An aspartate on one strand of the YbaB/EbfC DNA-binding family protein from Rhodococcus offers a binder both a negative charge and a backbone open to hydrogen bonding. The surrounding site mixes glutamates, arginines and small hydrophobic residues.

Target sequence: MTEPLEGLISRGQRALNSMQGAAETLAGLRIVHRSPDGVVEVEVDSHGAVVGLDLAPDLTRESASRLGSIIVATAETAARDALARREVILRDMQSSLTET

Starting nanobody: QVQLVESGGGLVQAGGTLKLSCAASGSTSGITLTAWYRQAPGKQRELVASIRRLGTTNYADSVKGRFTISKDNAENTLYLRMNSLKPEDTAVYYCKARVVDGSRGVDYWGQGTQVTVSS

Backbone model:
């Protein structure tokens, strides 16, 4: 009984460590994307939420409507990348759990 | 790996001016944001001002119009010019750099510089 119990505890600890590792990786995940013209830079977290927006100081060549479209496109691209990376992290964590 | 060293703190009379500097060294190419924070005794550390790579700035309401954040990219140096100083601005001022390298974000902090404003 002590060997089966010790084996169960060890598997539980490895599963906890794997989940904690994934959580730490997601908490630190940041994706930065720039628009092709370099006037917009967006930073997102692991949920694709915008945590930073940066605009070049001289935007006289852009209308407000076009600038808004550039921001949305840049943020969408950043969010798509973040969510894809999140999916990989969670899939790798799930694979680690089934191997234990 | 980014190292940050603050300087320029000191004692100044109310209404005075002070300029803080933060020299960044190491792997600075991934810095997306630099900022000044401050912490007064018994209070939580608070954002004072930030500046992003392209120049977007943000200021705490309590310092708007009095403080100016700027950077010199050639020297990897962040500045905070503080005008019209008040006793309530007394705090340790910290420099922060946010680095995004690939998909990982890391914050680096300086050790802080004391600013004391006498009435």
């Amino acid at each position: 009984m002590t060997e089966p119990l010790e084996g169960l505890i060890s598997r539980g600890q490895r599963a906890l460590n794997s989940m904690q590792g994934a959580a730490e990786t997601l908490a630190g995940l940041r994706i930065v994307h720039r628009s092709p013209d370099g006037v917009v830079e967006v930073e997102v977290d692991s949920h694709g939420a915008v945590v930073g927006l940066d605009l070049a100081p001289d935007l006289t060549r852009e209308s407000a409507s076009r600038l808004g479209s550039i921001i949305v496109a840049t943020a969408e691209t950043a969010a798509r990348d973040a969510l894809a990376r999140r999916e990989v992290i969670l899939r790798d964590m799930q694979s680690s759990l089934t191997e234990t | 790996q980014v190292q940050l060293v603050e300087s320029g703190g000191g004692l100044v009379q109310a209404g005075g001016t002070l300029k803080l500097s933060c020299a960044a060294s190491g792997s600075t190419s991934g810095i997306t944001l630099t900022a000044w924070y401050r912490q007064a005794p018994g209070k939580q550390r608070e954002l004072v001002a930030s500046i992003r790579r392209l120049g977007t700035t943000n200021y705490a309401d309590s310092v708007k119009g009095r403080f100016t954040i700027s950077k010199d990219n050639a020297e990897n140096t962040l500045y905070l010019r503080m005008n019209s100083l008040k006793p309530e601005d007394t705090a340790v001022y910290y420099c922060k750099a946010r680095v995004v390298d690939g998909s990982r974000g890391v914050d680096y902090w300086g050790q802080g510089t004391q600013v004391t404003v006498s009435s």

Residues are numbered sequentially along each chain, without an antibody numbering scheme. All structures and outcomes here are predictions from modelling, untested by experiment.

That aspartate is Asp54, and the nanobody's CDR2 loop, residues 52 to 56 here, gathers around it. Binder Arg52 and Arg53 form salt bridges with target Glu43 and Glu41 respectively. Thr32 in CDR1 and Arg98 in CDR3 also reach Glu43, while the CDR3 backbone bonds to target Gly28 and Arg30.

Each variant carries one or more swaps, always in the binder, and is compared with the parent sequence, meaning the best design so far.

## Variant 1: position 105

In the Gly105→Leu variant, predicted recognition of the target is far poorer than in the parent sequence. Gly105 in CDR3 makes a backbone hydrogen bond with the backbone of target Gly28, whereas the leucine variant cannot be placed reliably on the target. Such a close approach probably leaves too little room for a bulky side chain.

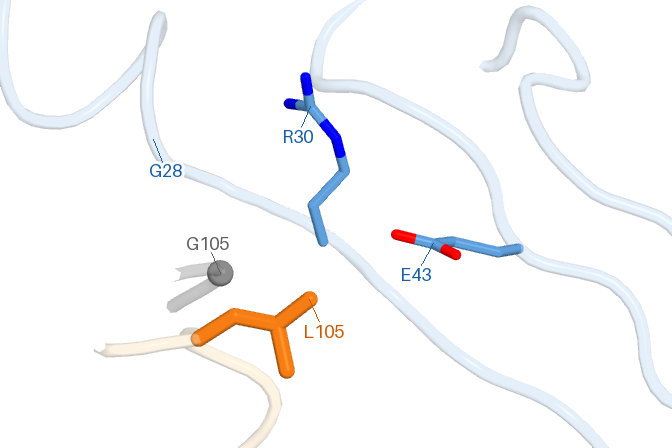
Gly105→Leu near target Gly28, Arg30 and Glu43, with the old side chain gray, the new one orange and target residues blue. Each close-up shows one of several predicted models, with close polar atoms joined by dashes; some don't hold up in repeat predictions, and the text doesn't count them.

## Variant 2: positions 52, 53, 102 and 105

The variant with Arg52→Leu, Arg53→Pro, Gly102→Asp and Gly105→Val, modelled with the target, is seemingly a much weaker binder. No dependable complex emerges. Leucine and proline cannot replace the arginines' salt bridges to target Glu43 and Glu41, and valine may crowd position 105. Any of these could contribute.

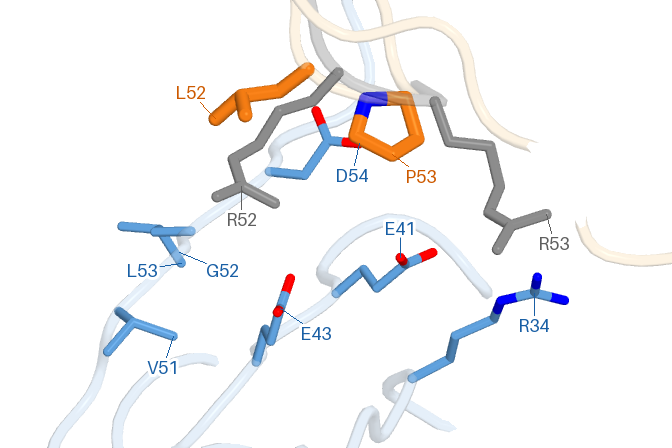
Arg52→Leu and Arg53→Pro, overlaid on the parent's pose, near target Glu41, Glu43 and Asp54.

## Variant 3: position 54

Predicted affinity for the target after Leu54→Met: improved. Leu54 in CDR2 rests against target Asp54, Leu55 and Ala56, with a backbone hydrogen bond to Asp54. Methionine keeps all this and also reaches target Val40 and Glu41, although binder Arg52 loses its bond to the backbone of target Val51. The longer hydrophobic side chain probably covers this patch better. The variant becomes the parent sequence.

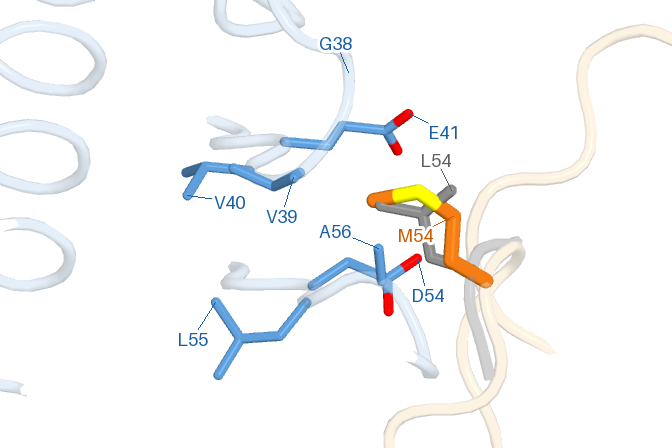
Leu54→Met among target Val40, Glu41, Asp54, Leu55 and Ala56.

## Variant 4: positions 32, 56, 100 and 103

With Thr32→Ile, Thr56→Pro, Val100→Tyr and Ser103→Arg, predicted recognition is far poorer than in the parent sequence. The binding mode becomes uncertain. The threonines had hydrogen-bonded to target Glu43 and Asp54, and proline lacks both a hydroxyl and a backbone NH. Ser103 bonds to target Arg85 in the parent, so an arginine there might be repelled.

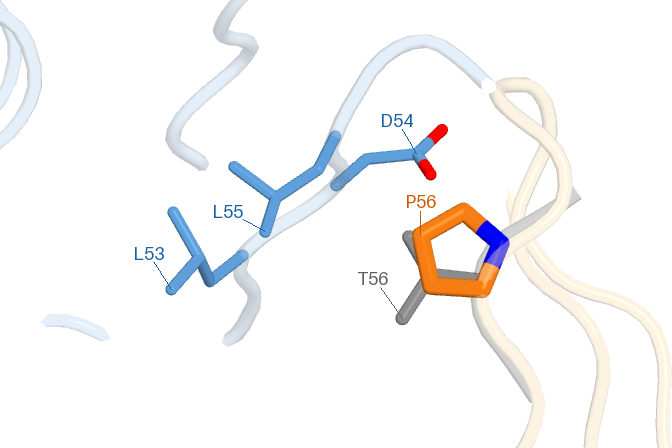
Thr56→Pro, overlaid on the parent's pose, beside target Leu53, Asp54 and Leu55.

## Variant 5: positions 32, 53, 56 and 103

The variant with Thr32→His, Arg53→His, Thr56→Val and Ser103→Asp is seemingly a weaker binder in the model. Asp103 gains a salt bridge to target Arg85, and His32 trades target Glu43 for Glu41 and Val32. However, His53 offers target Glu41 a hydrogen bond in place of a salt bridge, and Val56 lacks the hydroxyl that bonded to target Asp54. The CDR2 losses may outweigh the gains: an attractive new charge pair does not guarantee a better design.

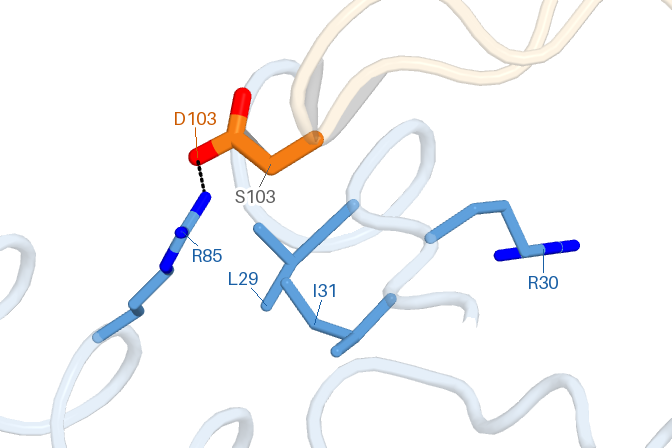
Ser103→Asp near target Leu29, Arg30 and Arg85.

## Variant 6: position 98

Predicted affinity after Arg98→Gln: essentially unchanged. Arg98 forms a salt bridge with target Glu43 but sits near the like charge of target Arg30. Glutamine hydrogen-bonds to Glu43 without that repulsion, while binder Thr32 loses its own bond to Glu43. The effects plausibly cancel, and the parent sequence stays.

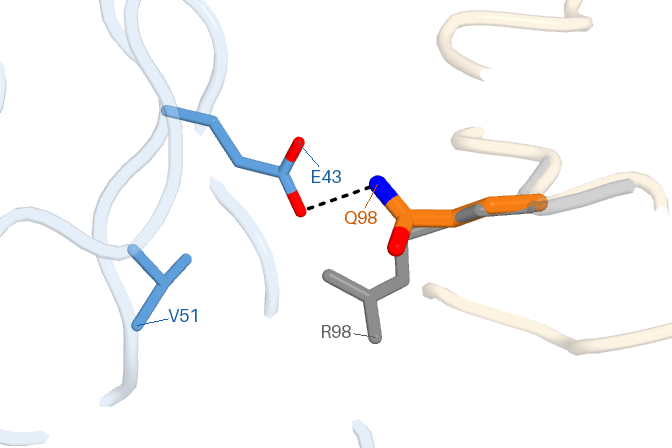
Arg98→Gln near target Glu43 and Val51.

## Variant 7: positions 32, 55, 98 and 105

In the variant with Thr32→Ser, Gly55→Arg, Arg98→Lys and Gly105→Ala, predicted recognition is poorer than in the parent sequence. Lys98 keeps the salt bridge to target Glu43, and Ala105 keeps the backbone bond to target Gly28 while adding contact with Arg30. Ser32 loses its hydrogen bond to Glu43, and Arg55, like the glycine, only grazes target Asp54. Since Thr32 lost that bond without evident cost in variant 6, the contacts do not readily explain the decline.

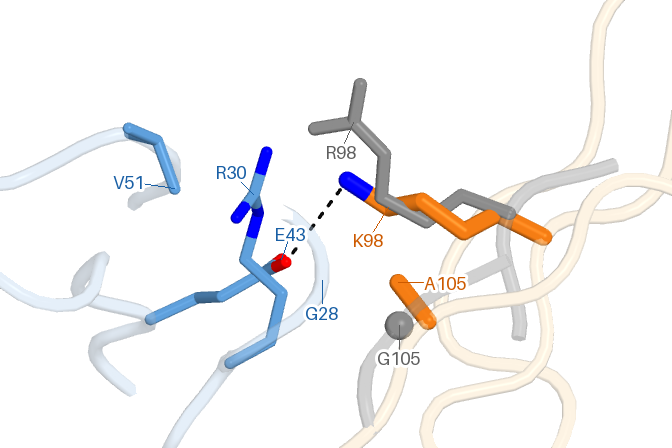
Arg98→Lys and Gly105→Ala near target Gly28, Arg30 and Glu43.

## Variant 8: positions 52, 55, 103 and 105

Modelled with the target, the variant with Arg52→Pro, Gly55→Lys, Ser103→Arg and Gly105→Asn appears to bind much more weakly. It finds no convincing position. Proline removes the salt bridge to target Glu43 and may distort CDR2, while larger side chains at 103 and 105 could hinder CDR3's backbone pairing with target Arg30 and Gly28.

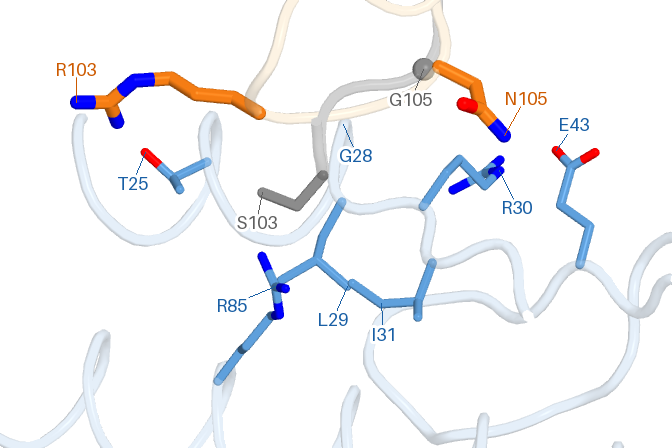
Ser103→Arg and Gly105→Asn, overlaid on the parent's pose, near target Gly28, Arg30 and Arg85.

## Variant 9: positions 52, 53, 98 and 102

Predicted affinity after Arg52→Ser, Arg53→Lys, Arg98→Tyr and Gly102→Val: greatly reduced. The model gives no trustworthy arrangement. All the arginines that paired with target Glu41 and Glu43 are gone, and only lysine preserves a charge. Weaker complementarity to this acidic patch is a likely cause.

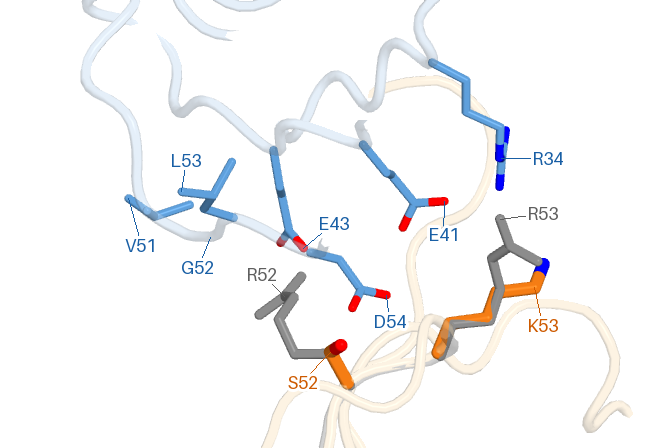
Arg52→Ser and Arg53→Lys, overlaid on the parent's pose, near target Arg34, Glu41 and Glu43.

## Variant 10: positions 53, 55, 56 and 105

With Arg53→Ser, Gly55→Ser, Thr56→Gly and Gly105→Ser, predicted recognition falls far below that of the parent sequence. The complex is too uncertain for its contacts to be read. Serine cannot reproduce Arg53's salt bridge to target Glu41, and glycine lacks Thr56's hydroxyl for target Asp54, so CDR2 probably loses much of its hold.

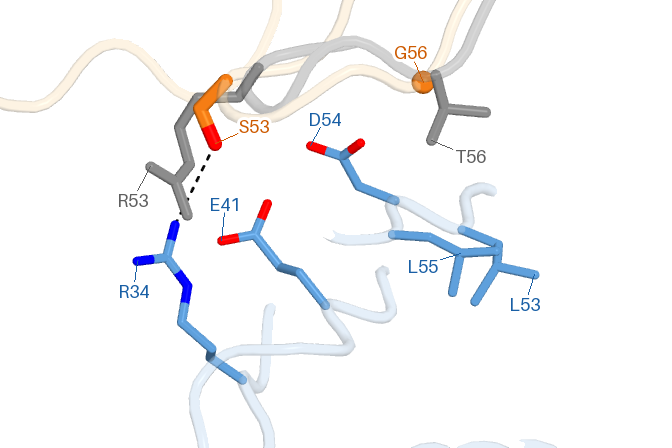
Arg53→Ser and Thr56→Gly near target Arg34, Glu41 and Asp54.

## Variant 11: position 103

The Ser103→Gly variant, modelled in complex with the target, is seemingly no different as a binder. Glycine gives up the serine's contacts with target Arg85 but keeps the backbone pairing with target Arg30. This suggests that the backbone does the useful work here. The parent sequence is retained.

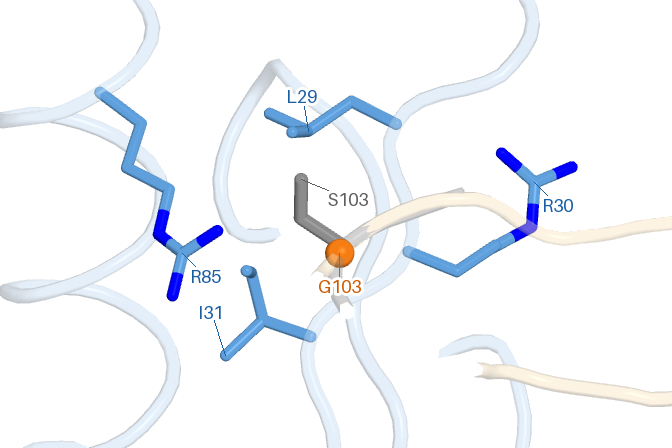
Ser103→Gly near target Arg30, Ile31 and Arg85.

## Variant 12: positions 54, 56, 103 and 104

Predicted affinity after Met54→Leu, Thr56→Ser, Ser103→Gly and Arg104→Tyr: reduced. Leu54 no longer reaches target Glu41 or Ala56, and binder Thr32 loses its bond to target Glu43. Ser56 preserves the threonine's bonds, Gly103 keeps its backbone pairing, and Tyr104 settles against target Gly28. The return to leucine is the leading suspect, since it undoes the swap from variant 3.

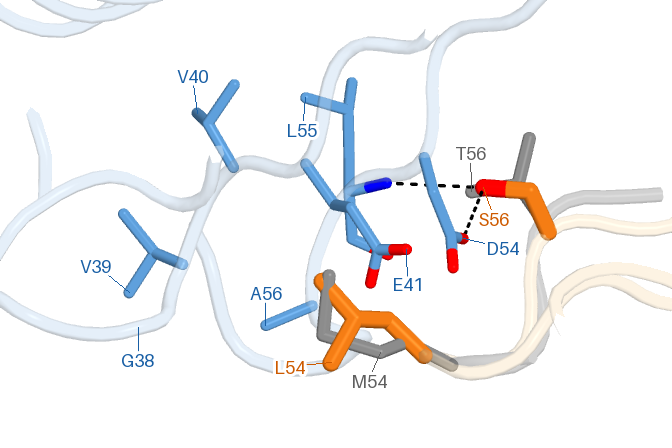
Met54→Leu and Thr56→Ser near target Val40, Glu41, Asp54 and Ala56.

## Variant 13: positions 98, 103, 104 and 105

In the variant with Arg98→Gln, Ser103→Gly, Arg104→Leu and Gly105→Ala, predicted recognition is improved over the parent sequence. CDR3 shifts along the target strand. The backbone of residue 103 now pairs with target Val32 instead of Arg30, and that of residue 105 with Arg30 instead of Gly28. Ala105 also leans on Arg30, while Leu104, like the arginine before it, makes only faint contact.

Gln98 hydrogen-bonds to target Glu43, binder Thr32 switches from Glu43 to Glu41, and the Gly102 backbone reaches target Arg85. The swaps at 98 and 103 were each neutral alone, so the gain may come from the new pairing of the whole loop, with no single swap credited. All four pass into the parent sequence.

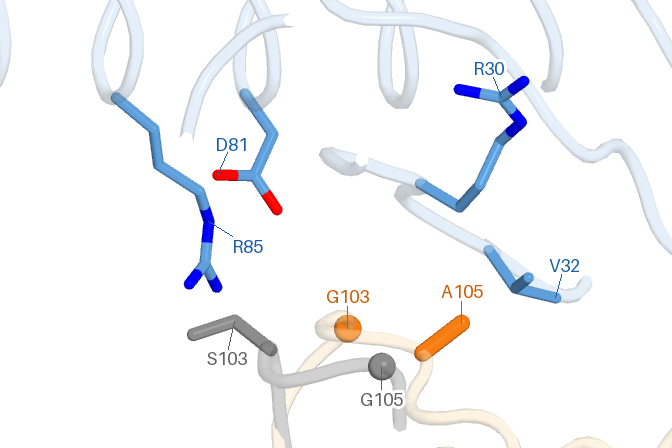
Ser103→Gly and Gly105→Ala, with the old binder overlaid on the new pose, near target Arg30, Val32 and Arg85.

## Variant 14: positions 55, 56, 102 and 104

The variant with Gly55→Pro, Thr56→Phe, Gly102→Ser and Leu104→Ile is seemingly a far weaker binder in the model. No reliable binding mode is found. Proline may strain the CDR2 turn, and phenylalanine puts a large ring where a hydroxyl bonded to target Asp54. The milder CDR3 swaps cannot be judged separately.

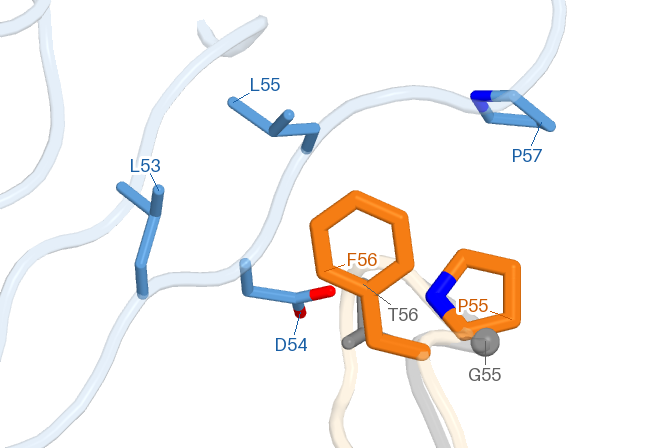
Thr56→Phe and Gly55→Pro, overlaid on the parent's pose, near target Asp54, Leu55 and Pro57.

## Variant 15: positions 53, 54, 102 and 103

Predicted affinity after Arg53→Ser, Met54→His, Gly102→His and Gly103→Val: sharply reduced. The binder's placement is again unresolved. Serine forfeits the salt bridge to target Glu41, and histidine brings polarity to the patch around target Val40, Leu55 and Ala56. Valine could also disturb the backbone pairing with target Val32.

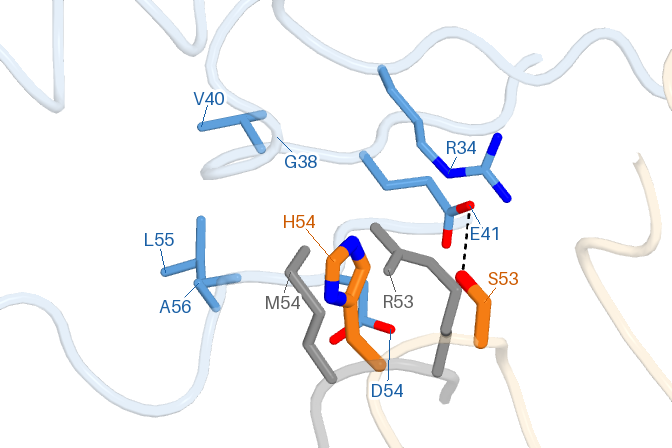
Met54→His and Arg53→Ser near target Val40, Glu41, Asp54 and Leu55.

## Variant 16: position 102

In the Gly102→Arg variant, predicted recognition is about equal to that of the parent sequence, which stays in place. Both residues bond to target Arg85 through their backbone, and the new side chain finds no partner, probably explaining the tolerance. Binder Thr32 still touches target Glu41 but no longer hydrogen-bonds to it.

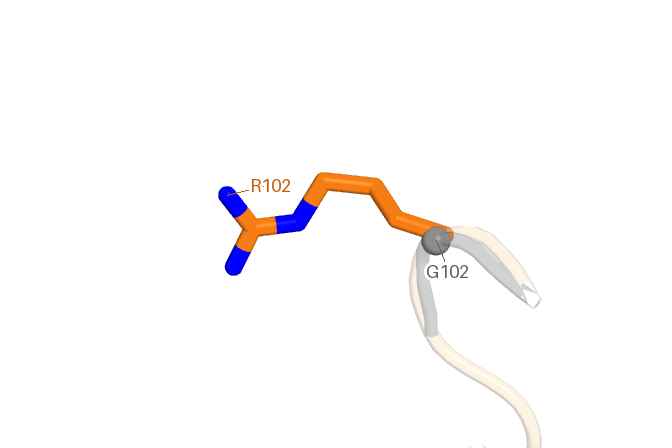
Gly102→Arg, with no target residue close enough to be drawn.

## Variant 17: positions 32, 54, 56 and 104

Modelled with the target, the variant with Thr32→Ile, Met54→Val, Thr56→Val and Leu104→Val looks a much weaker binder. It yields no credible complex. The hydroxyls that bonded to target Glu41 and Asp54 both disappear, and valine is probably too short to cover the surface that Met54 does.

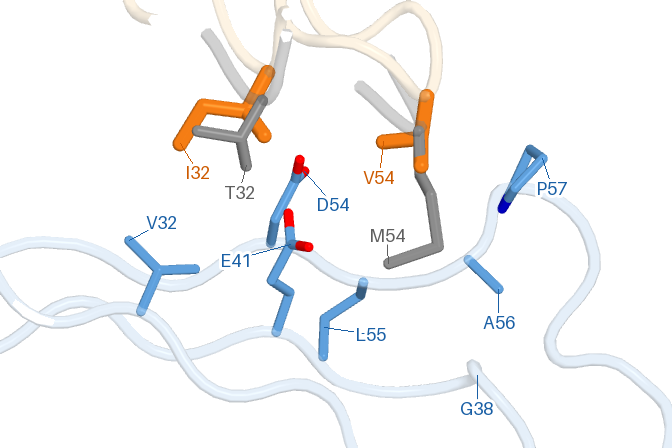
Met54→Val and Thr32→Ile near target Val32, Glu41, Asp54 and Ala56.

## Variant 18: positions 29, 54, 100 and 102

Predicted affinity after Ser29→Asp, Met54→Phe, Val100→Asp and Gly102→Arg: improved. Phe54 keeps the backbone bond to target Asp54 and lies across Leu55 and Ala56, giving up Val40 but reaching Pro57. Asp29 in CDR1 has no lasting target contact, Asp100 only brushes the target Val32 that valine rested against, and Arg102 keeps the backbone bond to target Arg85.

Binder Thr32 loses its hydrogen bond to target Glu41, and Thr56 keeps only its side-chain bond to target Asp54. The aromatic ring is a plausible source of the gain, since such rings stack well against proline, but no variant isolates it. All four swaps are kept.

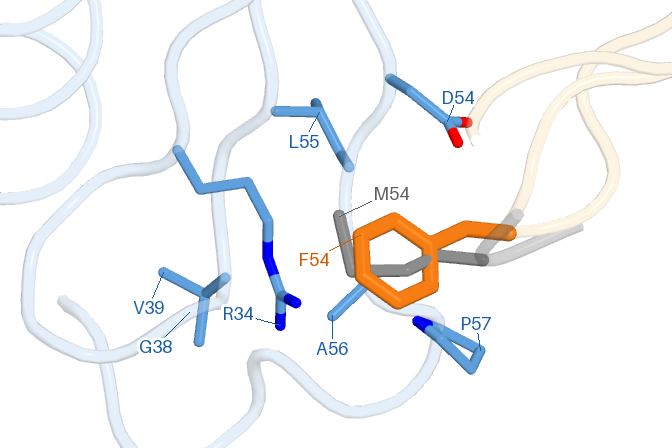
Met54→Phe near target Asp54, Leu55, Ala56 and Pro57.

## What the predictions favor

Variant 18 is the best design overall, with a confidently modelled interface and far better predicted binding than the starting nanobody. Relative to the start, it carries Asp29, Phe54, Gln98, Asp100, Arg102, Gly103, Leu104 and Ala105.

Final sequence: QVQLVESGGGLVQAGGTLKLSCAASGSTDGITLTAWYRQAPGKQRELVASIRRFGTTNYADSVKGRFTISKDNAENTLYLRMNSLKPEDTAVYYCKAQVDDRGLAVDYWGQGTQVTVSS

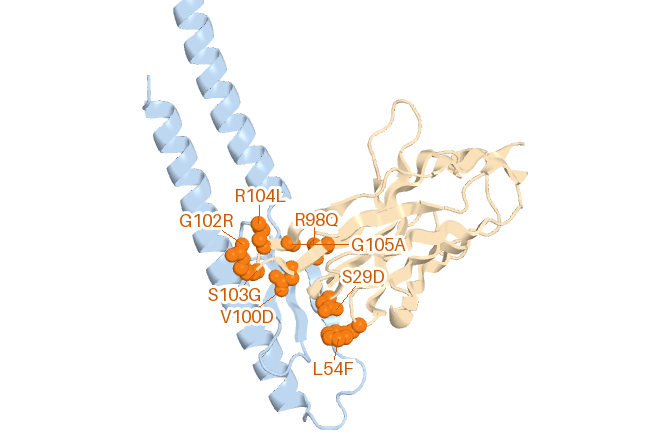
The whole final complex, with the target pale blue, the binder pale orange and side chains that differ from the start as orange spheres.

In CDR2, the predictions favor arginines at 52 and 53 to pair with target Glu43 and Glu41, a large hydrophobic residue at 54 to cover target Leu55 and Ala56, and a small hydroxyl side chain at 56 for target Asp54. They also favor keeping Thr32 in CDR1 beside the glutamates. Replacing either arginine or threonine always accompanies a decline, though only ever alongside other swaps.

In CDR3, they favor backbone pairing with the target strand at Arg30 and Val32, with glycine at 103 and alanine at 105 in the best design. Position 98 can meet target Glu43 with a neutral glutamine, and position 102 accepts either glycine or arginine.

The clearest thing to avoid is bulk at 105, where leucine alone sharply lowers predicted binding. On the less direct evidence of combined swaps, the predictions also disfavor proline in CDR2, short or polar residues at 54, and loss of the positive charges facing the target's glutamates.